Student: The target is deoxynucleotide monophosphate kinase, with this sequence: MAKIIGLTGLAGVGKDTFARALQRSYLNAGTTARIGGFADFIRHIATGCGFDVHDRAKKEKRVLFNWSVLSDRLFNAIESYLQGRLTDNDRALLWTYTIEALEPRMFDDAGRSAISISPREFMQILGTEGGQRVRKTLWVELAVDQWRSLPGIVIVTDFRFEHEAAVLDRCICVTRKDVVRVNEHVSENLAEQLTNYTRPASLSHLLVELVANNGTIADLERQADSFAIA

The starting minibinder has this sequence: MSEEELESLIPEDASPEEVFEAFRELVRRVLRRKGLDEEELDRLDPSSKTDAFVLFAKILVLGDPELKGIAMFFADAYIRALRRARRR

This is the structural model for those sequences.
């Protein structure tokens, strides 16, 4: 049953760099380690719909779909990835809530319904208006169930909510002295609470360790080696 | 059913409610003919957008090719009716 290690911190602190260093440290120590995300099933479904979810440059670029094509791909992707993981009713609700939320973005194109939408917009709608409307914890449940079926370590960098942090076995907060909060995004609220030792009571059981990213990449790698041995 | 036959079941410039009712009545007949459970149909609110999309999804999950064709046709008609209603 895999151990789940969460990485948090403000934008620009180097979480992804530390995640890769930590993964290498575990692998060098003989422990299977992978980088995962609470949004993994959201990404799978979006990929099944024809979105490119891995290219940062393309995440913001809207793609034109025929409605019937997108709605059918979404249905098939939900069935392909989530049959046996969610009940028939939950899958139907997921599809229904997601297409309901997509509907206002539609327009007529030569007598046919069409939609122009980016990978990021689609995944936000699928994740929030779709899945969290079915059940607040839906995506977390799916991700954790998959990870707990695997051996070794899963390193997670995309958690934003208390209910996501509550399932972690360890939490590492990456800091950087020249990085301050510049936006009001929900994910930065939780990172600040964990960084400033004012964490919510619901997370009082969670051991939070600090990693200061104020030096070189080699300094960060040494810190990762230290954590992988512990 | 052909698309022409399906179109004949929907009044011209139908409201979303009228499209939903036409869909529900056709689905009821088909489920009855196939010996499938139709109990949930009567609990749905024709004025509820959520209920309409839930019904489309539940029919699609059955995996029957005839019902899939009907559901996809009516989902598209329902979306067009929603857009007409917003334009006034």
């Amino acid at each position: 049953m895999a151990k789940i290690i969460g990485l948090t911190g403000l934008a620009g602190v180097g979480k992804d760099t530390f995640a890769r260093a930590l993964q290498r440290s575990y692998l060098n120590a003989g422990t299977t380690a992978r980088i995962g995300g609470f949004a993994d099933f959201i990404r799978h479904i979006a990929t099944g719909c024809g979105f490119d979810v891995h290219d940062r440059a393309k995440k913001e670029k809207r793609v034109l779909f025929n409605w019937s094509v997108l709605s059918d791909r979404l249905f098939n992707a939900i069935e392909s990835y989530l049959q046996g993981r969610l009940t028939d009713n939950d899958r139907a609700l997921l599809w229904t809530y997601t297409i309901e939320a997509l509907e206002p973005r539609m327009f007529d194109d030569a007598g046919r319904s069409a939609i122009s939408i980016s990978p990021r917009e689609f995944m936000q709608i699928l994740g929030t208006e779709g899945g969290q409307r079915v059940r607040k914890t839906l995506w977390v449940e799916l991700a954790v169930d998959q990870w707990r079926s695997l051996p070794g370590i899963v390193i997670v960098t995309d958690f934003r909510f208390e209910h996501e942090a509550a399932v972690l076995d360890r939490c590492i907060c990456v800091t950087r002295k020249d990085v301050v909060r510049v936006n009001e995004h929900v994910s930065e609220n939780l990172a600040e609470q964990l960084t400033n030792y004012t964490r919510p009571a619901s997370l009082s059981h969670l051991l939070v360790e600090l990693v200061a990213n104020n030096g070189t990449i080699a300094d960060l790698e040494r810190q990762a080696d230290s954590f992988a041995i512990a | 059913m052909s698309e022409e036959e399906l179109e004949s079941l929907i009044p011209e410039d139908a409201s979303p409610e009228e499209v939903f009712e036409a869909f529900r009545e056709l689905v009821r007949r088909v489920l009855r003919r196939k010996g499938l459970d139709e109990e949930e149909l009567d609990r749905l609110d024709p004025s509820s957008k959520t209920d309409a999309f839930v019904l489309f999804a539940k029919i699609l999950v059955l995996g029957d090719p005839e019902l899939k064709g009907i559901a996809m046709f009516f989902a598209d008609a329902y979306i067009r009716a929603l857009r007409r209603a917003r334009r006034r």

Tutor: All the structures and binding effects we discuss are inferred by computation rather than measured.

Student: What does F53H/K68Y/R87K do to the binder in the first trial?

Tutor: Predicted affinity decreases. In the starting binder, Phe53 on helix 4 rests against the target's Thr96 and Glu100, Lys68 on helix 5 forms a salt bridge with target Asp72, and Arg87 has no lasting contact. The variant cannot be placed reliably, so its contacts are unknown. A more polar ring at 53 or the lost charge at 68 could be responsible. We keep the starting design.

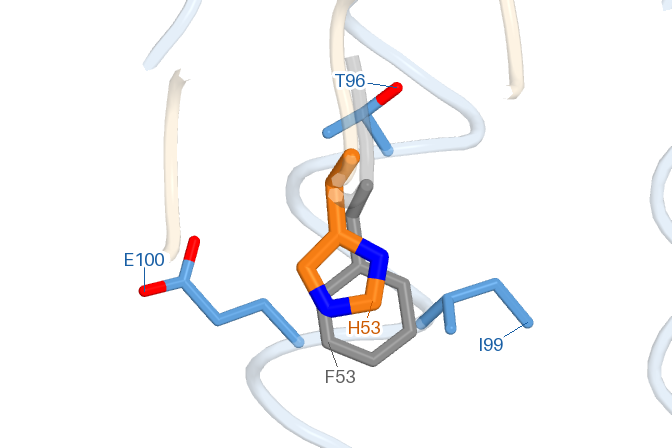
F53H near target Thr96, Ile99 and Glu100, with the old side chain gray, the new one orange and target residues blue. These views use one predicted model apiece and draw its polar contacts as dashes; a bond that most other predictions lack is treated as absent in the text.

Student: What about D76F/L82R/R83W, all on helix 5?

Tutor: This is a poorer predicted binder, so the start stays. Binder Arg83 lies against target Met106 and Phe107 and pairs with Asp108, whereas Asp76 only grazes the target and Leu82 makes no consistent contact. Tryptophan cannot keep that salt bridge, which may matter, but the variant's placement is uncertain and no change is isolated.

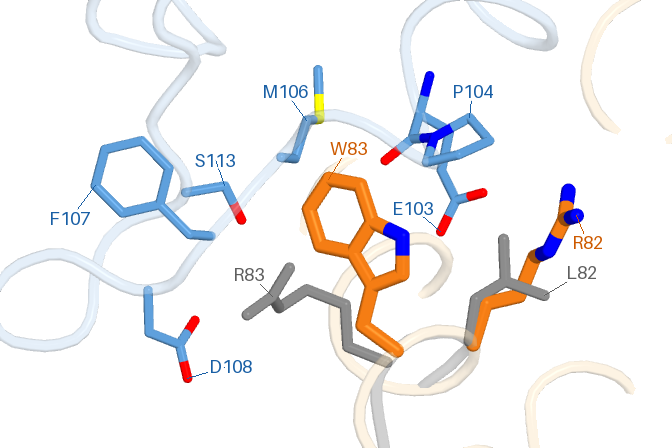
R83W and L82R laid onto the earlier design's pose, with target Glu103, Met106, Phe107 and Asp108.

Student: How does L60M fare on its own?

Tutor: Predicted affinity increases greatly. On helix 4, both leucine and methionine sit against the target's Phe75 and Trp95. Since the partners are unchanged, the likely explanation is fit: methionine is longer and more flexible, and its polarizable sulfur suits aromatic rings. This becomes the best design so far.

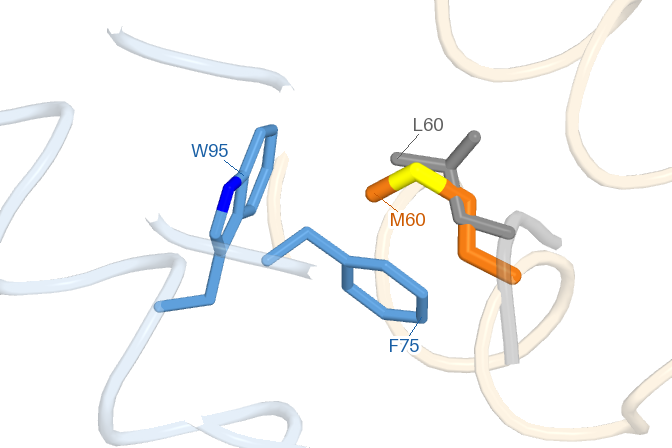
L60M beside target Phe75 and Trp95.

Student: With Met60 in place, what does V61N/R83L do?

Tutor: The modelled interaction gets stronger, and both changes carry forward. On helix 4, Asn61 keeps valine's contact with target Phe75 and adds a hydrogen bond to the backbone of target Asp88. Leu83 gives up arginine's salt bridge, here to target Glu103, and its hydrogen bond to the Met106 backbone, settling against the target's Met106, Phe107 and Ser113. Binder Phe53, Val54 and Leu82 also gain contacts. Either change could account for the improvement.

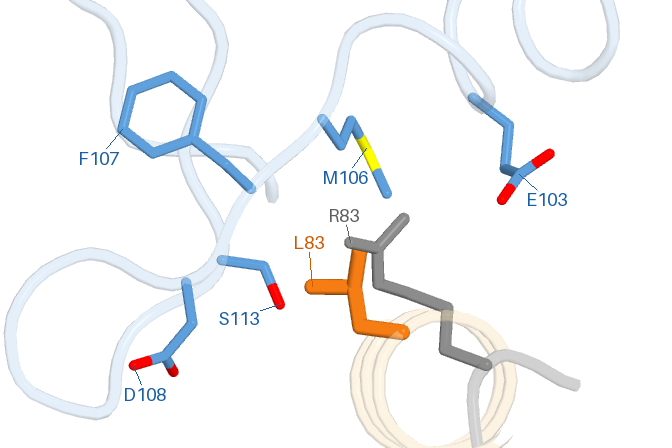
R83L among target Glu103, Met106, Phe107, Asp108 and Ser113.

Student: And K49M/F53A/N61H, along helix 4?

Tutor: That combination is predicted to be strongly deleterious and is dropped. It removes binder Lys49's salt bridge to target Glu103, replaces Asn61, and deletes the Phe53 ring, which lies across the target's Trp95, Thr96, Ile99 and Glu100. Alanine could cover little of that surface, making it a plausible cause, but there is no dependable model of the new complex.

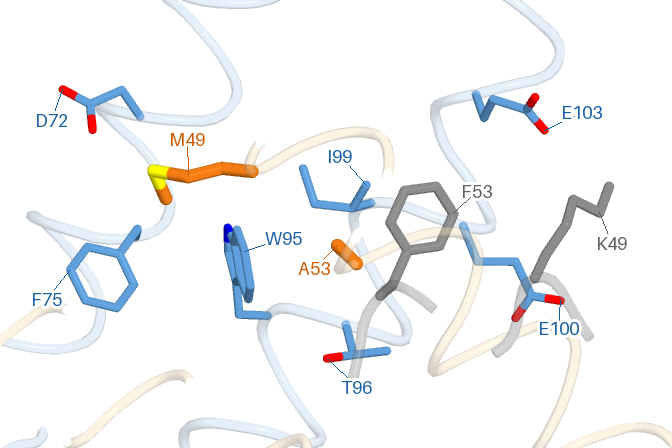
F53A and K49M, with target residues including Trp95, Thr96, Ile99, Glu100 and Glu103.

Student: What happens with V54K?

Tutor: It is predicted to be neutral. Binder Val54 touches target Thr96 and hydrogen-bonds to it through the backbone. Lysine touches Thr96 and reaches target Leu93, but that bond disappears, as does the contact between binder Phe53 and target Trp95. Gains and losses may cancel, and Val54 stays.

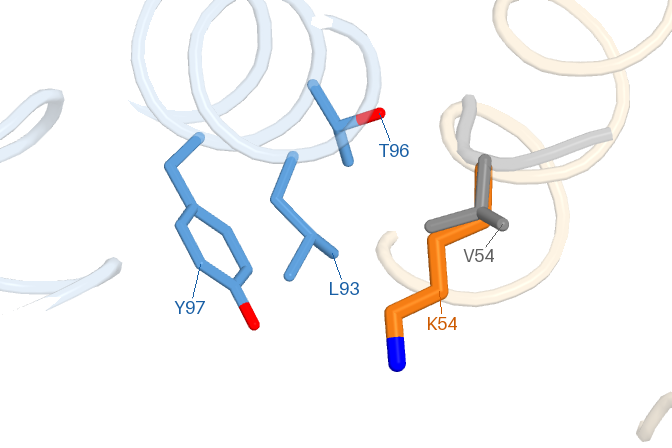
V54K beside target Leu93, Thr96 and Tyr97.

Student: How does L44V/N61Q/L83R compare?

Tutor: It is a better predicted binder and becomes the best design so far. Gln61, one carbon longer than asparagine, keeps the contact with target Phe75 and the bond to the Asp88 backbone, while also resting against Asp88 and hydrogen-bonding to target Glu79. The restored Arg83 forms a salt bridge with target Glu103 and bonds to the backbones of Glu103 and Met106, though binder Lys49 loses its link to Glu103 and binder Arg86 its link to Met106. Position 44, in a binder loop, has no regular target partner either way. The new polar contacts may help, but no single change can take the credit.

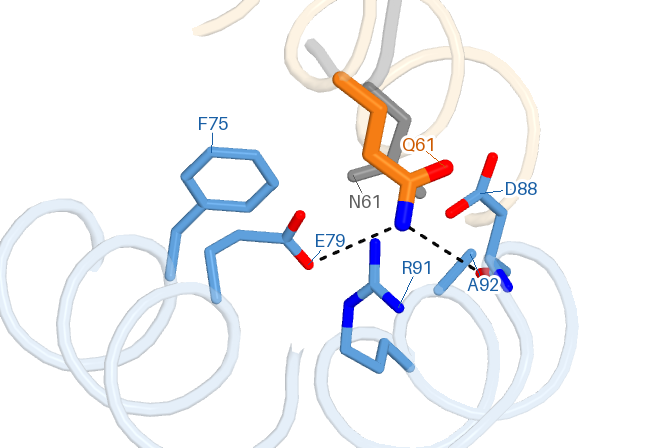
N61Q among target Phe75, Glu79, Asp88, Arg91 and Ala92.

Student: What is the result of V54L/Q61R/K68R?

Tutor: The modelled interaction gets weaker, so none is kept. Binder Arg68 retains lysine's contacts with target Asp72, Phe75 and Asn76, and Leu54 reaches target Ala92 and Leu93, although the backbone bonds from positions 53 and 54 to target Thr96 are lost. Arg61 forms salt bridges with target Glu79 and Asp88 but also approaches the target's Arg91. Repulsion or crowding there may outweigh the new attractions.

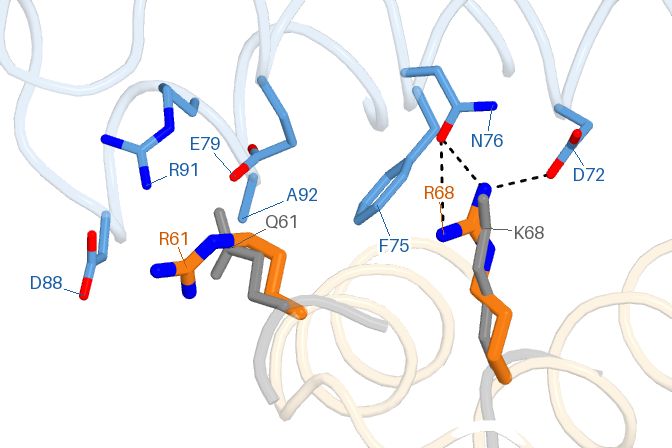
Q61R and K68R, with target residues including Asp72, Phe75, Glu79, Asp88 and Arg91.

Student: What about P11S/E12G/Q61Y?

Tutor: Predicted affinity decreases sharply, and the variant is set aside. Binder Tyr61 lies against target Phe75, Glu79, Arg91 and Ala92, without glutamine's hydrogen bonds. Its large, rigid ring may fit this site poorly. Positions 11 and 12 make no sustained target contact before or after, but changing that loop could affect the binder's own fold.

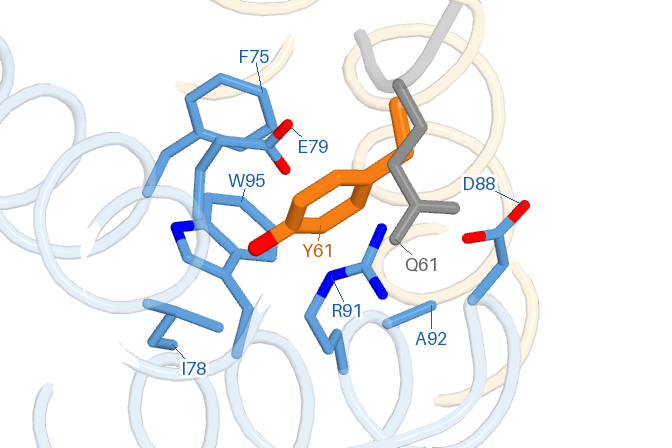
Q61Y, with target residues including Phe75, Glu79, Asp88, Arg91 and Ala92.

Student: What does V54L do alone?

Tutor: Predicted affinity is essentially unchanged, so valine remains. Leucine keeps the backbone bond to target Thr96 and shifts its packing to target Ala92 and Leu93. This suggests that the loss with V54L/Q61R/K68R comes from one or both arginines, or from the combination.

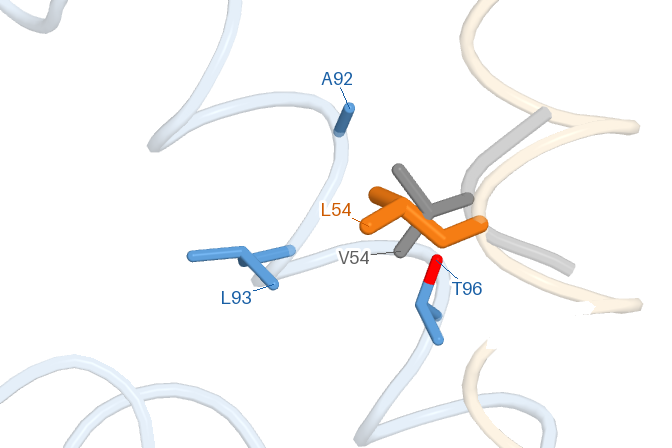
V54L beside target Ala92, Leu93 and Thr96.

Student: And R83M?

Tutor: This change is predicted to be neutral, and Arg83 is retained. Methionine trades arginine's salt bridge and hydrogen bonds for nonpolar contact with target Met106 and Phe107, while binder Lys49 picks up a salt bridge to target Glu103. This patch apparently accepts either a charged or a hydrophobic flexible chain.

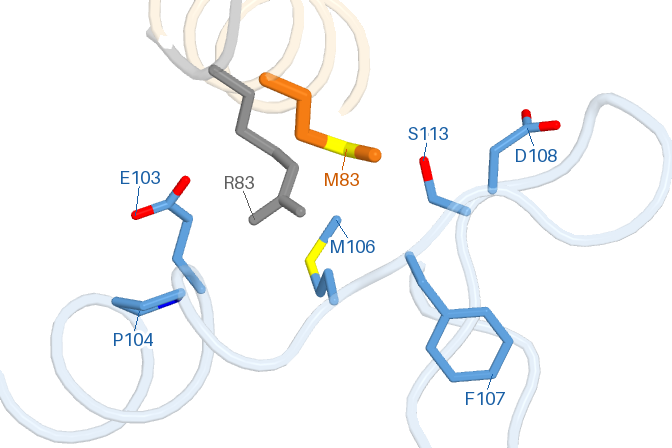
R83M, with target residues including Glu103, Met106 and Phe107.

Student: How does A75R/D76L fare?

Tutor: It is predicted to destabilize the complex greatly and is not kept. Both original helix 5 residues only brush the target. Arg75 hydrogen-bonds to target Ser71 and presses against Trp95, while Leu76 remains marginal. Meanwhile binder Phe53 loses target Ile99, and binder Lys68 loses target Phe75. The bulky arginine may disturb the surrounding fit, though removing Asp76 could also contribute.

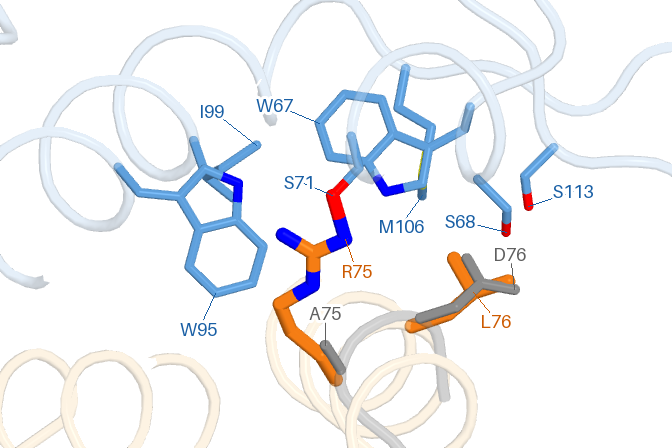
D76L and A75R, with target residues including Trp67, Ser71, Trp95 and Ser113.

Student: What happens with R80K?

Tutor: The modelled interaction is about as strong as before. Either side chain at this helix 5 position only skims target Ser113, and both are positive, so there seems little to gain or lose. Arg80 stays.

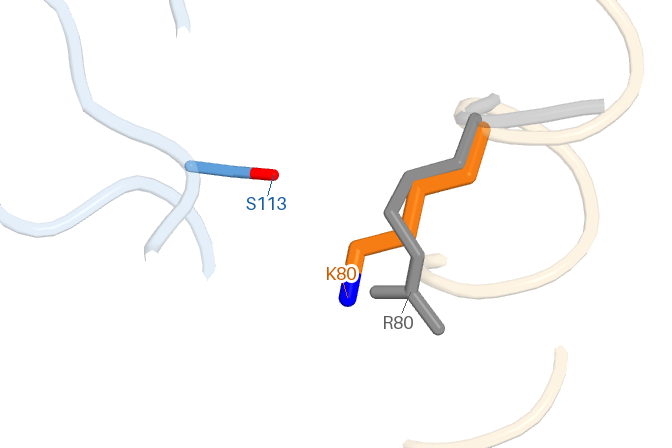
R80K near target Ser113.

Student: What does T50I/K58E/R86K do?

Tutor: Predicted affinity holds about level, and the changes are not adopted. Binder Ile50 exchanges threonine's hydrogen bonds to target Glu100 for contact with target Thr96 and Tyr97. Glu58 loses lysine's bond to target Asn89, while Lys86 preserves the salt bridge to target Glu103. Other contacts shift, with binder Lys49 engaging Glu100 as Phe53 leaves it. The lost hydrogen bonds seem replaceable in this combination.

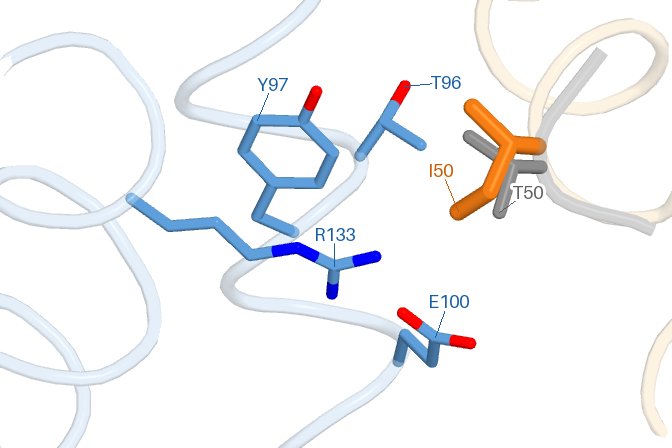
T50I among target Thr96, Tyr97, Glu100 and Arg133.

Student: And F53L/R86H?

Tutor: It is a comparable predicted binder, so the best design so far stands. Leu53 still meets target Thr96 and Glu100 but no longer reaches Trp95 or Ile99, and His86 loses the salt bridge to target Glu103. Binder Arg83 gains some packing against Glu103, but the contacts do not fully explain why these losses are tolerated.

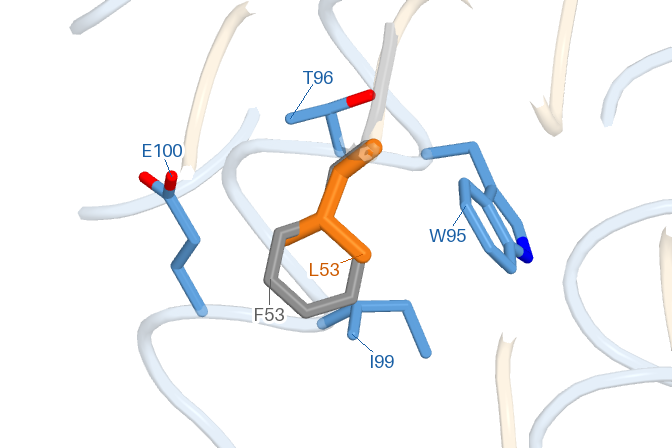
F53L beside target Trp95, Thr96, Ile99 and Glu100.

Student: How about R29E/V54L/M72L?

Tutor: Together they are predicted to be neutral, and none carries forward. Position 29 on helix 2 has no persistent target contact with either charge. Leu54 again reaches target Ala92 and Leu93, and Leu72 on helix 5 sits against target Ser71 and Asp72, as methionine does. Extra contacts from binder Lys49 and Asp76 bring no evident benefit.

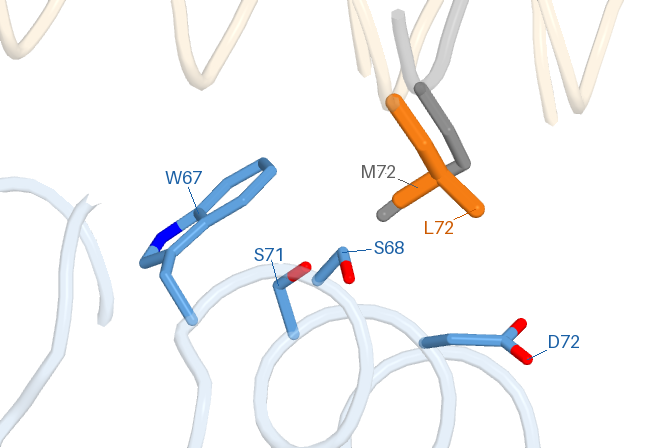
M72L near target Trp67, Ser68, Ser71 and Asp72.

Student: What is the effect of Q61I?

Tutor: Predicted affinity stays about the same, so Gln61 remains. Isoleucine loses the hydrogen bonds to target Glu79 and Asp88 but nestles against the target's Phe75, Asp88, Arg91 and Ala92. Those bonds therefore appear dispensable when a medium-sized hydrophobic side chain fills the site.

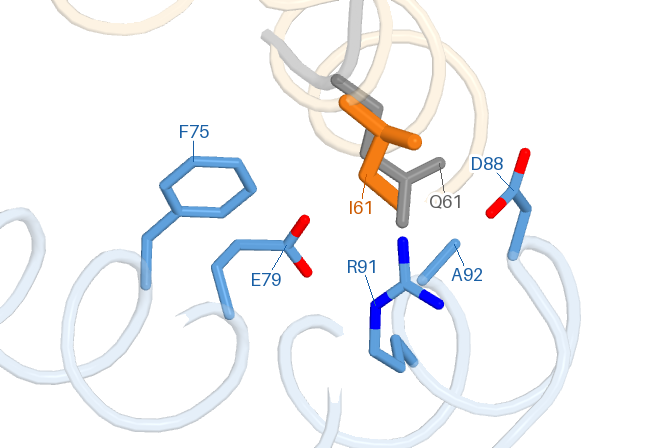
Q61I among target Phe75, Glu79, Asp88, Arg91 and Ala92.

Student: Which design is best overall?

Tutor: The one from the L44V/N61Q/L83R trial, a far better predicted binder than the start, with a confidently modelled interface. Its net changes are L44V/L60M/V61Q, and its sequence is: MSEEELESLIPEDASPEEVFEAFRELVRRVLRRKGLDEEELDRVDPSSKTDAFVLFAKIMQLGDPELKGIAMFFADAYIRALRRARRR

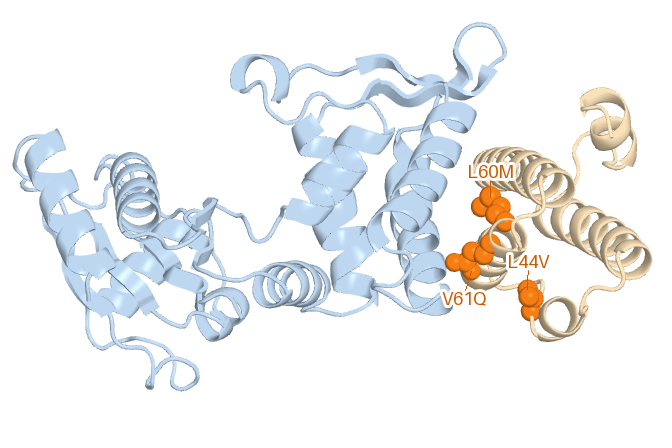
The whole final complex, with the target pale blue, the binder pale orange and side chains that differ from the start as orange spheres.

Student: What does this target want from a binder?

Tutor: The predictions favor close packing of binder helices 4 and 5 around the target's Phe75 and Trp95. Methionine at binder position 60 has the clearest support, as the only change predicted to help when made alone. At 61, they favor a medium-sized side chain, either glutamine or isoleucine. Position 53 suits a substantial hydrophobic residue, phenylalanine or leucine, against target Thr96 and Glu100.

On helix 5, the favored design pairs Lys68 with target Asp72 and sets Ile79 against target Trp67 and Met106, though neither position is tested alone. Position 83 accepts arginine or methionine beside target Met106. Binder positions 50, 54, 58, 72, 80 and 86 tolerate some variation.

The predictions disfavor variants with arginine or an aromatic ring at 61, alanine or histidine at 53, or bulky replacements at 75 and 76. Each of those cautions is tentative, because it comes from changes made in combination.